# Nanobody edits against a bacterial transferase hexapeptide repeat protein from Bacillota

Target sequence: MCNYDNVILDIAPVTIGNHCMLATHVQIYSAYHPLDPAGREAFIGLGKPVTLGDDVWVGGGSVILPGVTLGNNVIVGANSTVTKSFGDNVIIAGNPARILRENPNKFQK

Starting nanobody (both chains are numbered sequentially): QVQLVESGGGVVQAGGSLRLSCAASGSDVIFLVMAWYRQAPGNVRRLVAAIDALDGDTNYEDSVRGRFTISRDNAENTVSLQMNSLKPEDTAIYYCNVLWFNLRRREMESSWGQGTQVTVSS

Folding the sequences together gives this model.
Amino acid sequence: MCNYDNVILDIAPVTIGNHCMLATHVQIYSAYHPLDPAGREAFIGLGKPVTLGDDVWVGGGSVILPGVTLGNNVIVGANSTVTKSFGDNVIIAGNPARILRENPNKFQK
Amino acid sequence: QVQLVESGGGVVQAGGSLRLSCAASGSDVIFLVMAWYRQAPGNVRRLVAAIDALDGDTNYEDSVRGRFTISRDNAENTVSLQMNSLKPEDTAIYYCNVLWFNLRRREMESSWGQGTQVTVSS
Repeated sequence: MCNYDNVILDIAPVTIGNHCMLATHVQIYSAYHPLDPAGREAFIGLGKPVTLGDDVWVGGGSVILPGVTLGNNVIVGANSTVTKSFGDNVIIAGNPARILRENPNKFQK
Repeated sequence: QVQLVESGGGVVQAGGSLRLSCAASGSDVIFLVMAWYRQAPGNVRRLVAAIDALDGDTNYEDSVRGRFTISRDNAENTVSLQMNSLKPEDTAIYYCNVLWFNLRRREMESSWGQGTQVTVSS
């Protein structure tokens, strides 16, 4: 029996839902790519998937790290670093990002 | 920058145990992966065990699975490798390795410890 539940070494997809908007210079890391040569060799083909739900807006200059899942209706402020997952209906920002407030539904005032 | 302080190596009889420890410190860093590698004389450095700093997922080389346990203390940013049922084949220099994101440079980087000798005698 192959050991399928331990590692996804060769797969690090980026999945983006409907009606998403990525501004300029947004970096989404689904792979581990350190700058140093020894680190690059050590992490070849390793990473974790990144998933953005529907109606996600990512401000310019923001970074999303491996393994992050953002839910639906999420706004990421400009120049933010998303280091962990966040659920639906939030506005997040900062370096590292934190919740600033709830993001109301599209029909809320 | 990330600084690493390794400890816990030494000489032990076959069947014995050792615990390696690596304390990582640095400002403006997000740790992504913490790992132990080892290098026996004349060989390349190979992964022994890794732990994802964000979700805690672990990965082990097949020859150590079930004998070694990697763990992390998030409050201290310390990664440990509990090595049980040691064999002479485990003799090597063990290196702590961390993959981290530099919040100021906005880039992914890695850091390596100086290495600690583990010697398992028959």

All structures and binding outcomes here are predictions, with no affinity measurements behind them.

## CDR1 and the CDR3 loop

The first candidate combined Ile30Tyr and Val33Phe in CDR1. Ile30 had packed against target Thr83, and Val33 against target Tyr32 and Phe43. It ranked worse than the starting sequence, which remained the parent. No reliable binding pose emerged, perhaps because one or both rings were too bulky.

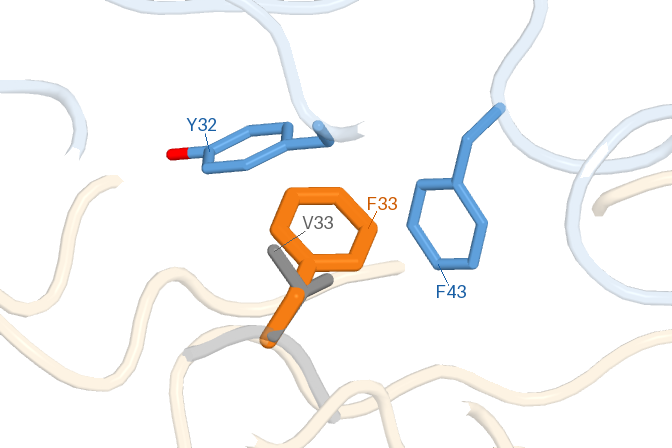
Val33Phe near target Tyr32 and Phe43, with the old side chain in gray, the new one in orange and target residues in blue. Only one of the repeated predictions is pictured each time, with dashes for its possible hydrogen bonds; a bond that most other predictions lack is treated as absent in the text.

Phe101Tyr, Arg105Asn and Arg106Asn altered CDR3. On the target, Phe101 had contacted Val63, Leu65 and Thr81, Arg105 had grazed Leu35, and Arg106 had hydrogen-bonded to Thr81 and the backbone of Gly61 and Ser80. Predicted affinity was essentially unchanged, and the parent was kept. Tyr101 and the Asn106 backbone bonded to target Gln27, possibly offsetting the lost arginine bonds, while Asn105 made no lasting contact.

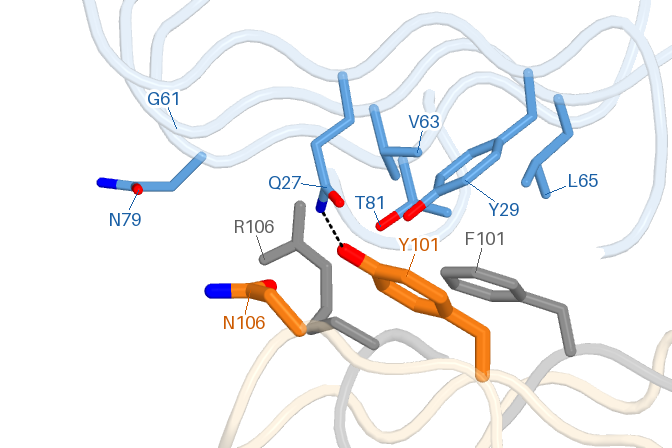
Arg106Asn and Phe101Tyr with target Gln27, Gly61, Val63, Leu65 and Thr81.

Glu107Arg reversed the charge of a residue resting against target Leu35. The edit was predicted to be tolerated but was not adopted. Arg107 had no persistent target contact, suggesting that this position contributed little.

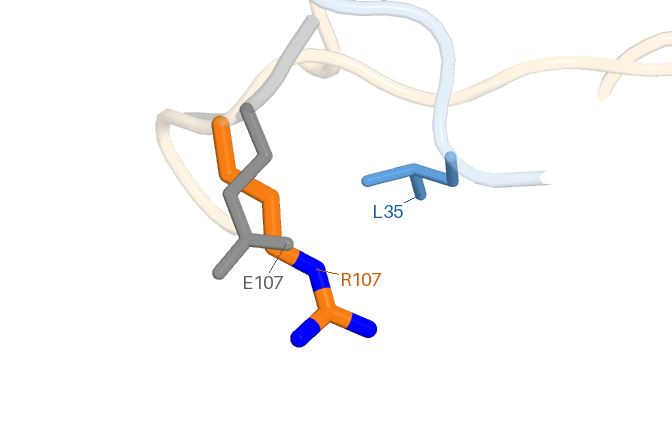
Glu107Arg beside target Leu35.

Ser110Arg replaced a serine hydrogen-bonded to target Asp36. This candidate scored about level with the parent and was set aside. The pose shifted, with Arg110 lying against target Leu35. Binder Val33 and Leu99 lost some packing while Ile30 and Leu32 gained some, which may have balanced out.

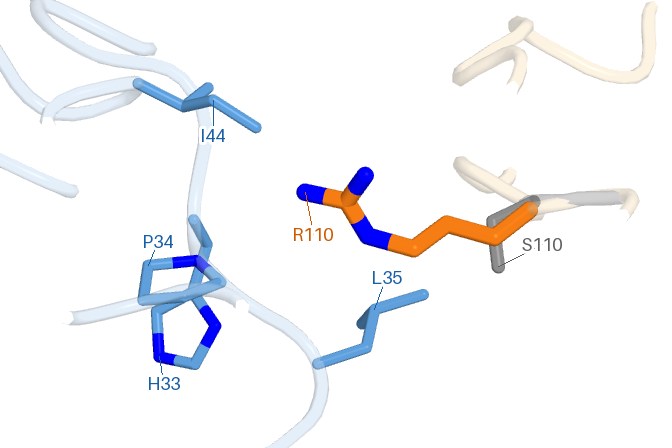
Ser110Arg near target His33, Pro34 and Leu35, with the old binder laid onto the new pose.

## CDR2 and the flanking loops

Val33Ile, Asp57Glu and Phe101Asn came next. Val33 had touched target Tyr32 and Phe43, Asp57 had formed a salt bridge with target Lys48, and Phe101 had covered target Val63, Leu65 and Thr81. Predicted affinity decreased, and the edits were dropped. The complex could not be modelled with confidence. Crowding at position 33 or lost hydrophobic packing at 101 could have been responsible.

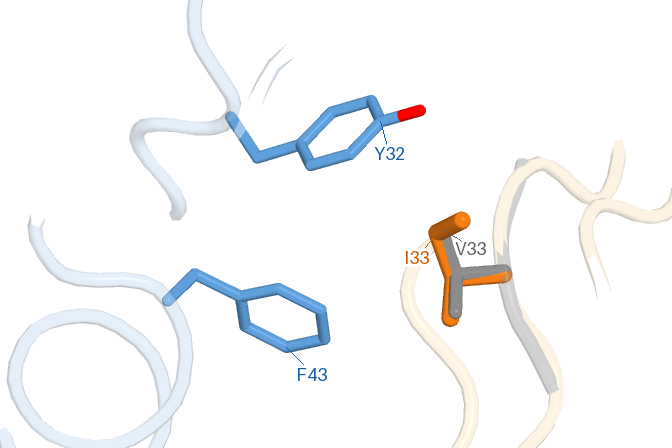
Val33Ile near target Tyr32 and Phe43, with the variant laid onto the earlier design's pose.

Asn59Trp in CDR2 was paired with Leu103Thr in CDR3. Asn59 had touched target Val7, while Leu103 had packed against target Thr81, Asn95 and Pro96 and made a backbone hydrogen bond to Asn95. The pair was predicted to improve binding, and this candidate became the parent sequence. In a shifted pose, Trp59 lay against target Glu41 and Ala42, Thr103 retained packing with Asn95, and binder Leu32 reached target Tyr32 and Leu65. The broad indole ring or the smaller threonine may have allowed better seating, but neither was tested alone.

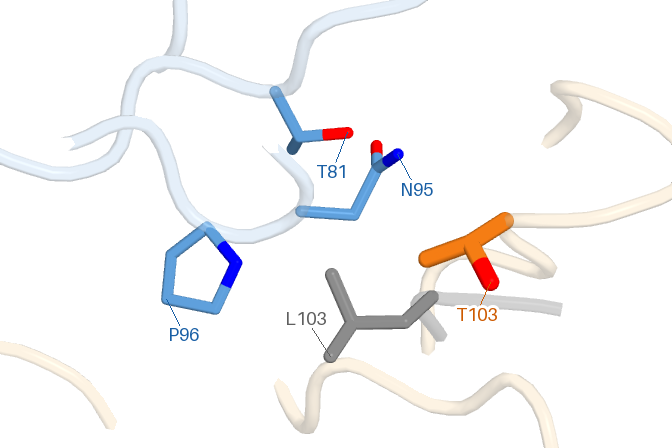
Leu103Thr with target Thr81, Asn95 and Pro96.

The next candidate carried Ile30Val, Asp52Glu and Arg106Met. Ile30 had spanned target Thr81, Thr83, Asn95 and Pro96, and Asp52 had paired with target Lys48. Arg106 had bonded to target Gln27, Gly61, Ser80, Thr81 and Asn95. It scored far below the parent and was discarded. Val30 reached only Thr83, and Glu52 exchanged the salt bridge for contact with target Tyr32. Met106 packed against target Ser62 and Val63, keeping just the backbone bond to Gln27. Reduced packing and lost side-chain hydrogen bonds may both have contributed.

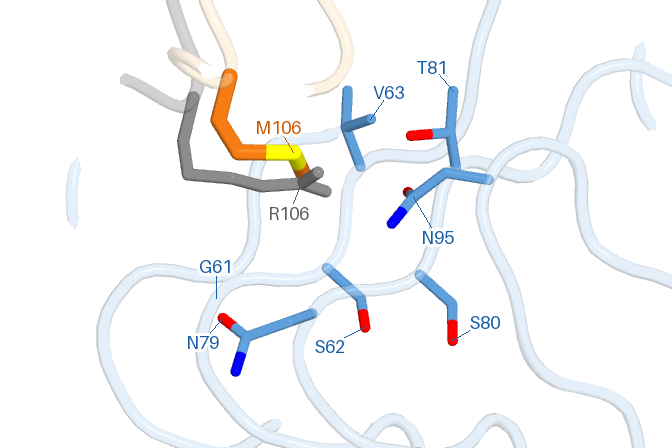
Arg106Met with target Gly61, Ser62, Val63, Ser80, Thr81 and Asn95.

Asp52Ala, Asn97His and Arg106Lys removed the same salt bridge to target Lys48, changed an asparagine with no stable contact, and replaced the hydrogen-bonding arginine. Predicted affinity increased, so all three edits were carried forward. Ala52 only brushed the target, His97 packed against target Phe43, and Lys106 bonded to target Gln27, Asn95 and the Asn79 backbone. Binder Ala35 also reached Phe43, while framework Tyr37 bonded to the target Ala38 backbone and Arg45 paired with target Asp36. This wider contact around the Phe43 region plausibly helped, though no single edit can be credited.

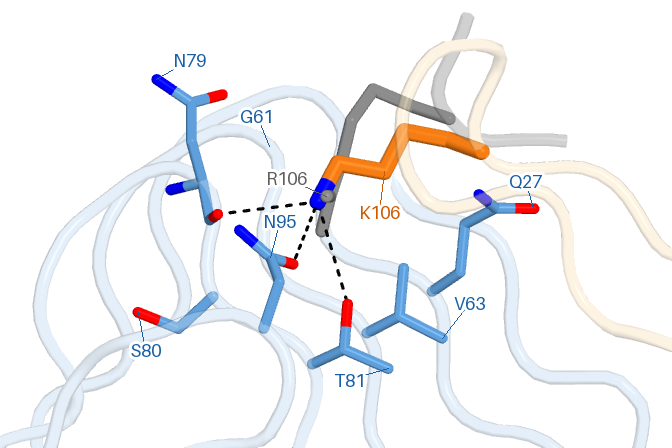
Arg106Lys with target Gln27, Gly61, Asn79, Thr81 and Asn95.

## The surface around target Tyr32, Phe43 and Val63

Leu32Ile changed only the branching of a CDR1 residue packed against target Tyr32. It was predicted to be severely damaging and was not retained. Ile32 still touched Tyr32, but the target contacts of binder Ala35, Tyr37 and Arg45 described above disappeared. Branching close to the backbone may have altered how the loop seated the nanobody.

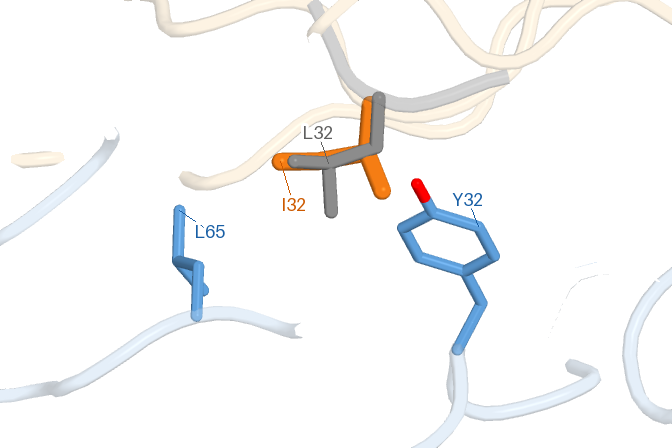
Leu32Ile near target Tyr32 and Leu65.

Phe101Ser and Thr103Asn replaced residues contacting target Val63 and Thr81, and target Asn95, respectively. The candidate ranked worse, leaving the parent in place. Asn103 still touched Asn95, whereas Ser101 no longer engaged the target. A small polar side chain probably left the hydrophobic patch at Val63 poorly covered.

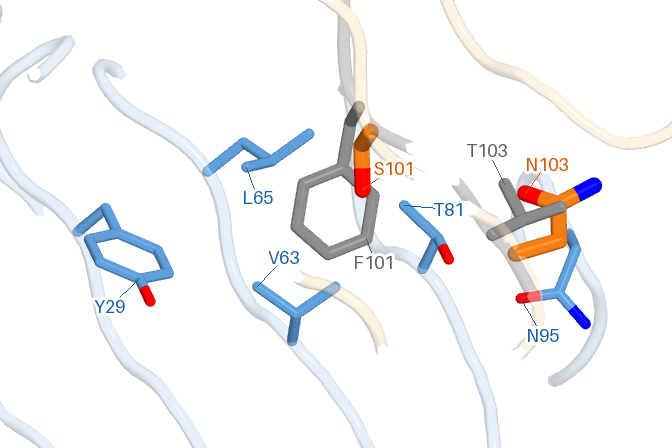
Phe101Ser and Thr103Asn with target Val63, Leu65, Thr81 and Asn95.

Leu99Lys, Lys106Arg and Met108Phe were combined in CDR3. On the target, Leu99 had touched Tyr32, His33 and Phe43, Lys106 had bonded to Gln27, Asn79 and Asn95, and Met108 had touched Tyr29, Tyr32 and His33. Predicted affinity fell sharply, and the edits were rejected. Arg106 formed hydrogen bonds to the target backbone, but neither Lys99 nor Phe108 contacted target Tyr32. Losing that packing and placing a charge beside Phe43 were plausible costs.

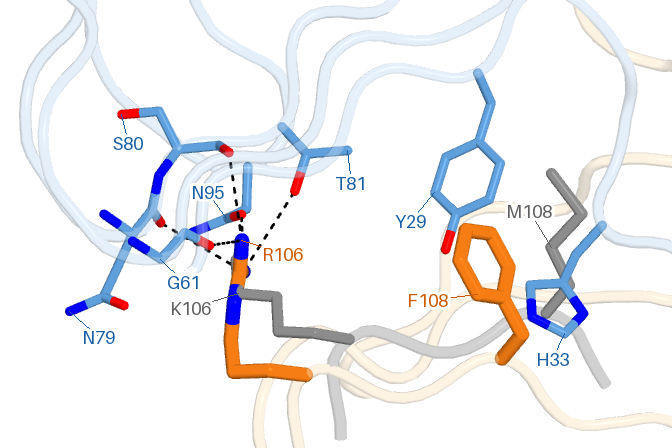
Lys106Arg and Met108Phe with target Tyr29, His33, Gly61, Asn79 and Asn95.

Phe101Met alone replaced the ring lying against target Val63 and Thr81. It was predicted to be advantageous and entered the parent sequence. Met101 made only light contact with target Tyr29, Val63, Leu65 and Thr81, but binder Leu32 gained packing against Leu65 and Lys106 against Val63. A flexible hydrophobic chain may have let these neighbors settle closer while still filling space that serine would leave empty.

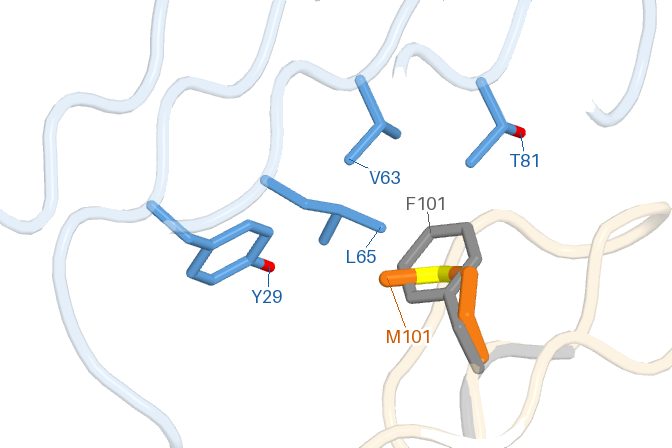
Phe101Met with target Tyr29, Val63, Leu65 and Thr81.

Leu54Phe and Asp55Val in CDR2 accompanied Leu99Met. Leu54 had touched target Leu65, Asp55 had formed a salt bridge with target Lys48, and Leu99 had packed against target Tyr32, Pro34 and Phe43. This candidate ranked far worse and was abandoned. Phe54 lay against target Thr83 instead, Val55 touched Lys48 without balancing its charge, and Met99 lost Pro34. The missing salt bridge and weakened framework contacts with target Ala38 and Gly39 may have contributed.

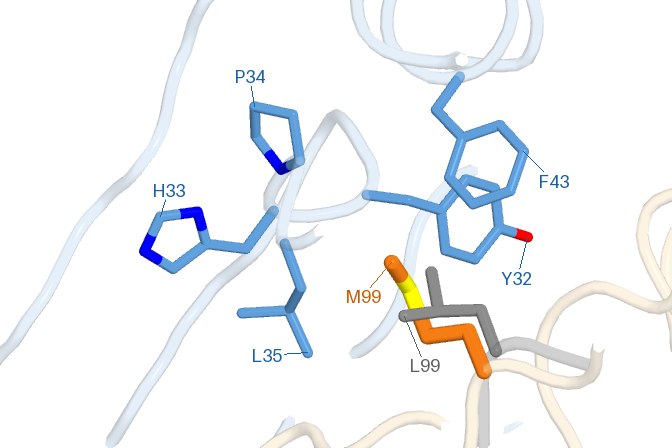
Leu99Met with target Tyr32, Pro34 and Phe43.

## CDR1 and CDR3 contacts from target Tyr32 to Asn95

Leu32Val was combined with Lys106Tyr. Leu32 had bridged target Tyr32 and Leu65, while Lys106 had engaged target Gln27, Val63, Asn79 and Asn95. The pair was predicted to impair binding greatly and was not kept. Tyr106 preserved the lysine's partners, but Val32 no longer reached Leu65. Valine branches next to the backbone like isoleucine, making position 32 the likelier, though unproven, cause.

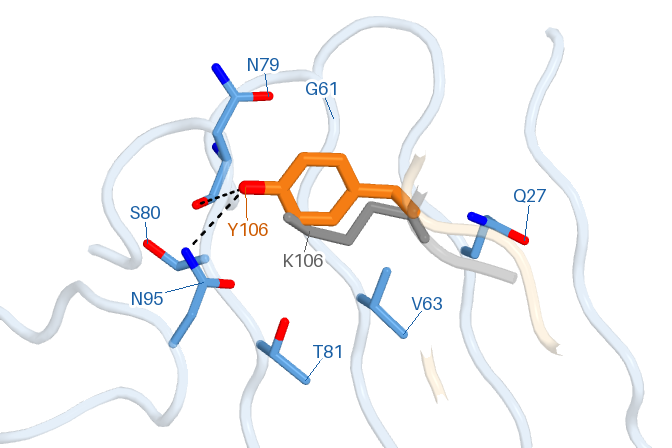
Lys106Tyr with target Gln27, Val63, Asn79 and Asn95.

Leu32Arg replaced the same leucine between target Tyr32 and Leu65. It scored far below the parent, which stayed unchanged. No dependable pose was obtained, consistent with a long, charged side chain fitting poorly into a hydrophobic site.

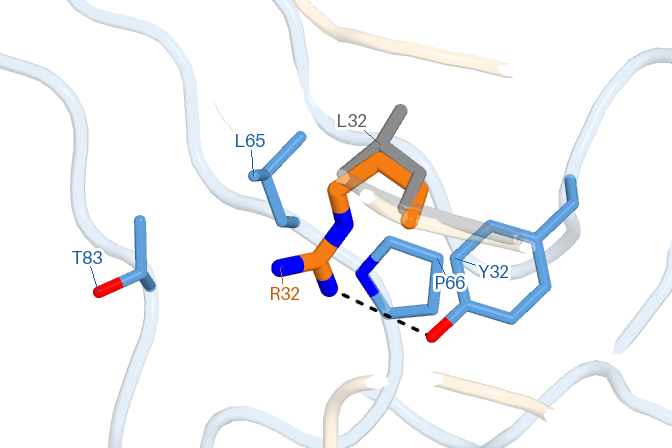
Leu32Arg near target Tyr32, Leu65, Pro66 and Thr83.

His97Asn, Lys106Asn and Met108Leu altered the histidine on target Phe43, the lysine bonded to target Asn79 and Asn95, and the methionine on target Tyr29 and Tyr32. Predicted affinity decreased substantially, and none of the edits was carried forward. Asn97 lost Phe43, Asn106 bonded to target Gln27, Gly61 and Asn79 but not Asn95, and Leu108 exchanged Tyr32 for target His33. Binder Leu47 and Leu99 also lost contact with Phe43 and Tyr32, respectively, suggesting a loosened aromatic patch.

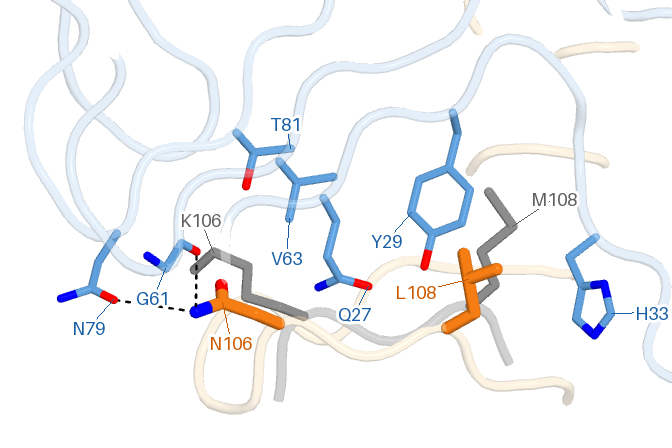
Lys106Asn and Met108Leu with target Gln27, Tyr29, His33, Gly61 and Asn79.

## The resulting interface

The best design carried Asp52Ala, Asn59Trp, Asn97His, Phe101Met, Leu103Thr and Arg106Lys. It ranked far better than the starting nanobody, and its interface was predicted with confidence.

Final sequence: QVQLVESGGGVVQAGGSLRLSCAASGSDVIFLVMAWYRQAPGNVRRLVAAIAALDGDTWYEDSVRGRFTISRDNAENTVSLQMNSLKPEDTAIYYCHVLWMNTRRKEMESSWGQGTQVTVSS

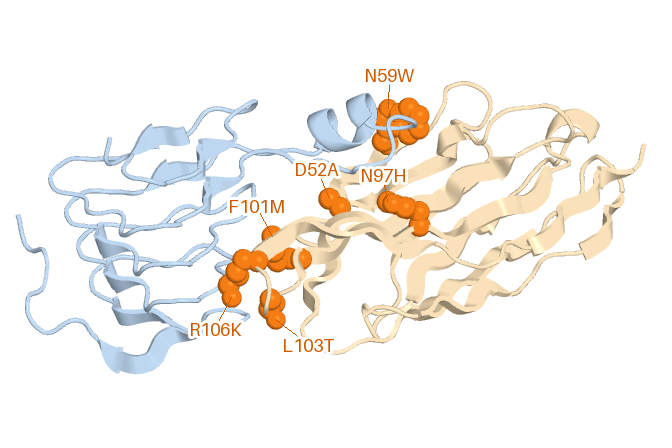
The whole final complex, with the target in pale blue, the binder in pale orange and side chains that differ from the start as orange spheres.

The predictions favored close, mostly hydrophobic packing around target Tyr32 and Phe43, supplied by binder Leu32, Val33, Ala35, Leu47, His97, Leu99 and Met108. Leucine at binder position 32 was the clearest preference, and methionine was favored over phenylalanine at 101. Around this core, binder Ile30 covered target Thr81, Thr83 and Pro96, Trp59 rested on target Ala42, and Thr103 touched target Asn95. Polar contacts came from binder Asp55 and Asp57 at target Lys48, Tyr37 at the target Ala38 backbone, and a long hydrogen-bond donor at 106 reaching target Asn79 and Asn95. Binder positions 105, 107 and 110 appeared permissive in the starting design.

The predictions argued against charged or beta-branched side chains at binder position 32. Less certainly, because the edits came in combinations, they also disfavored larger residues at 33, small polar residues at 101, replacement of Leu99 or Met108, and loss of the charge at 55.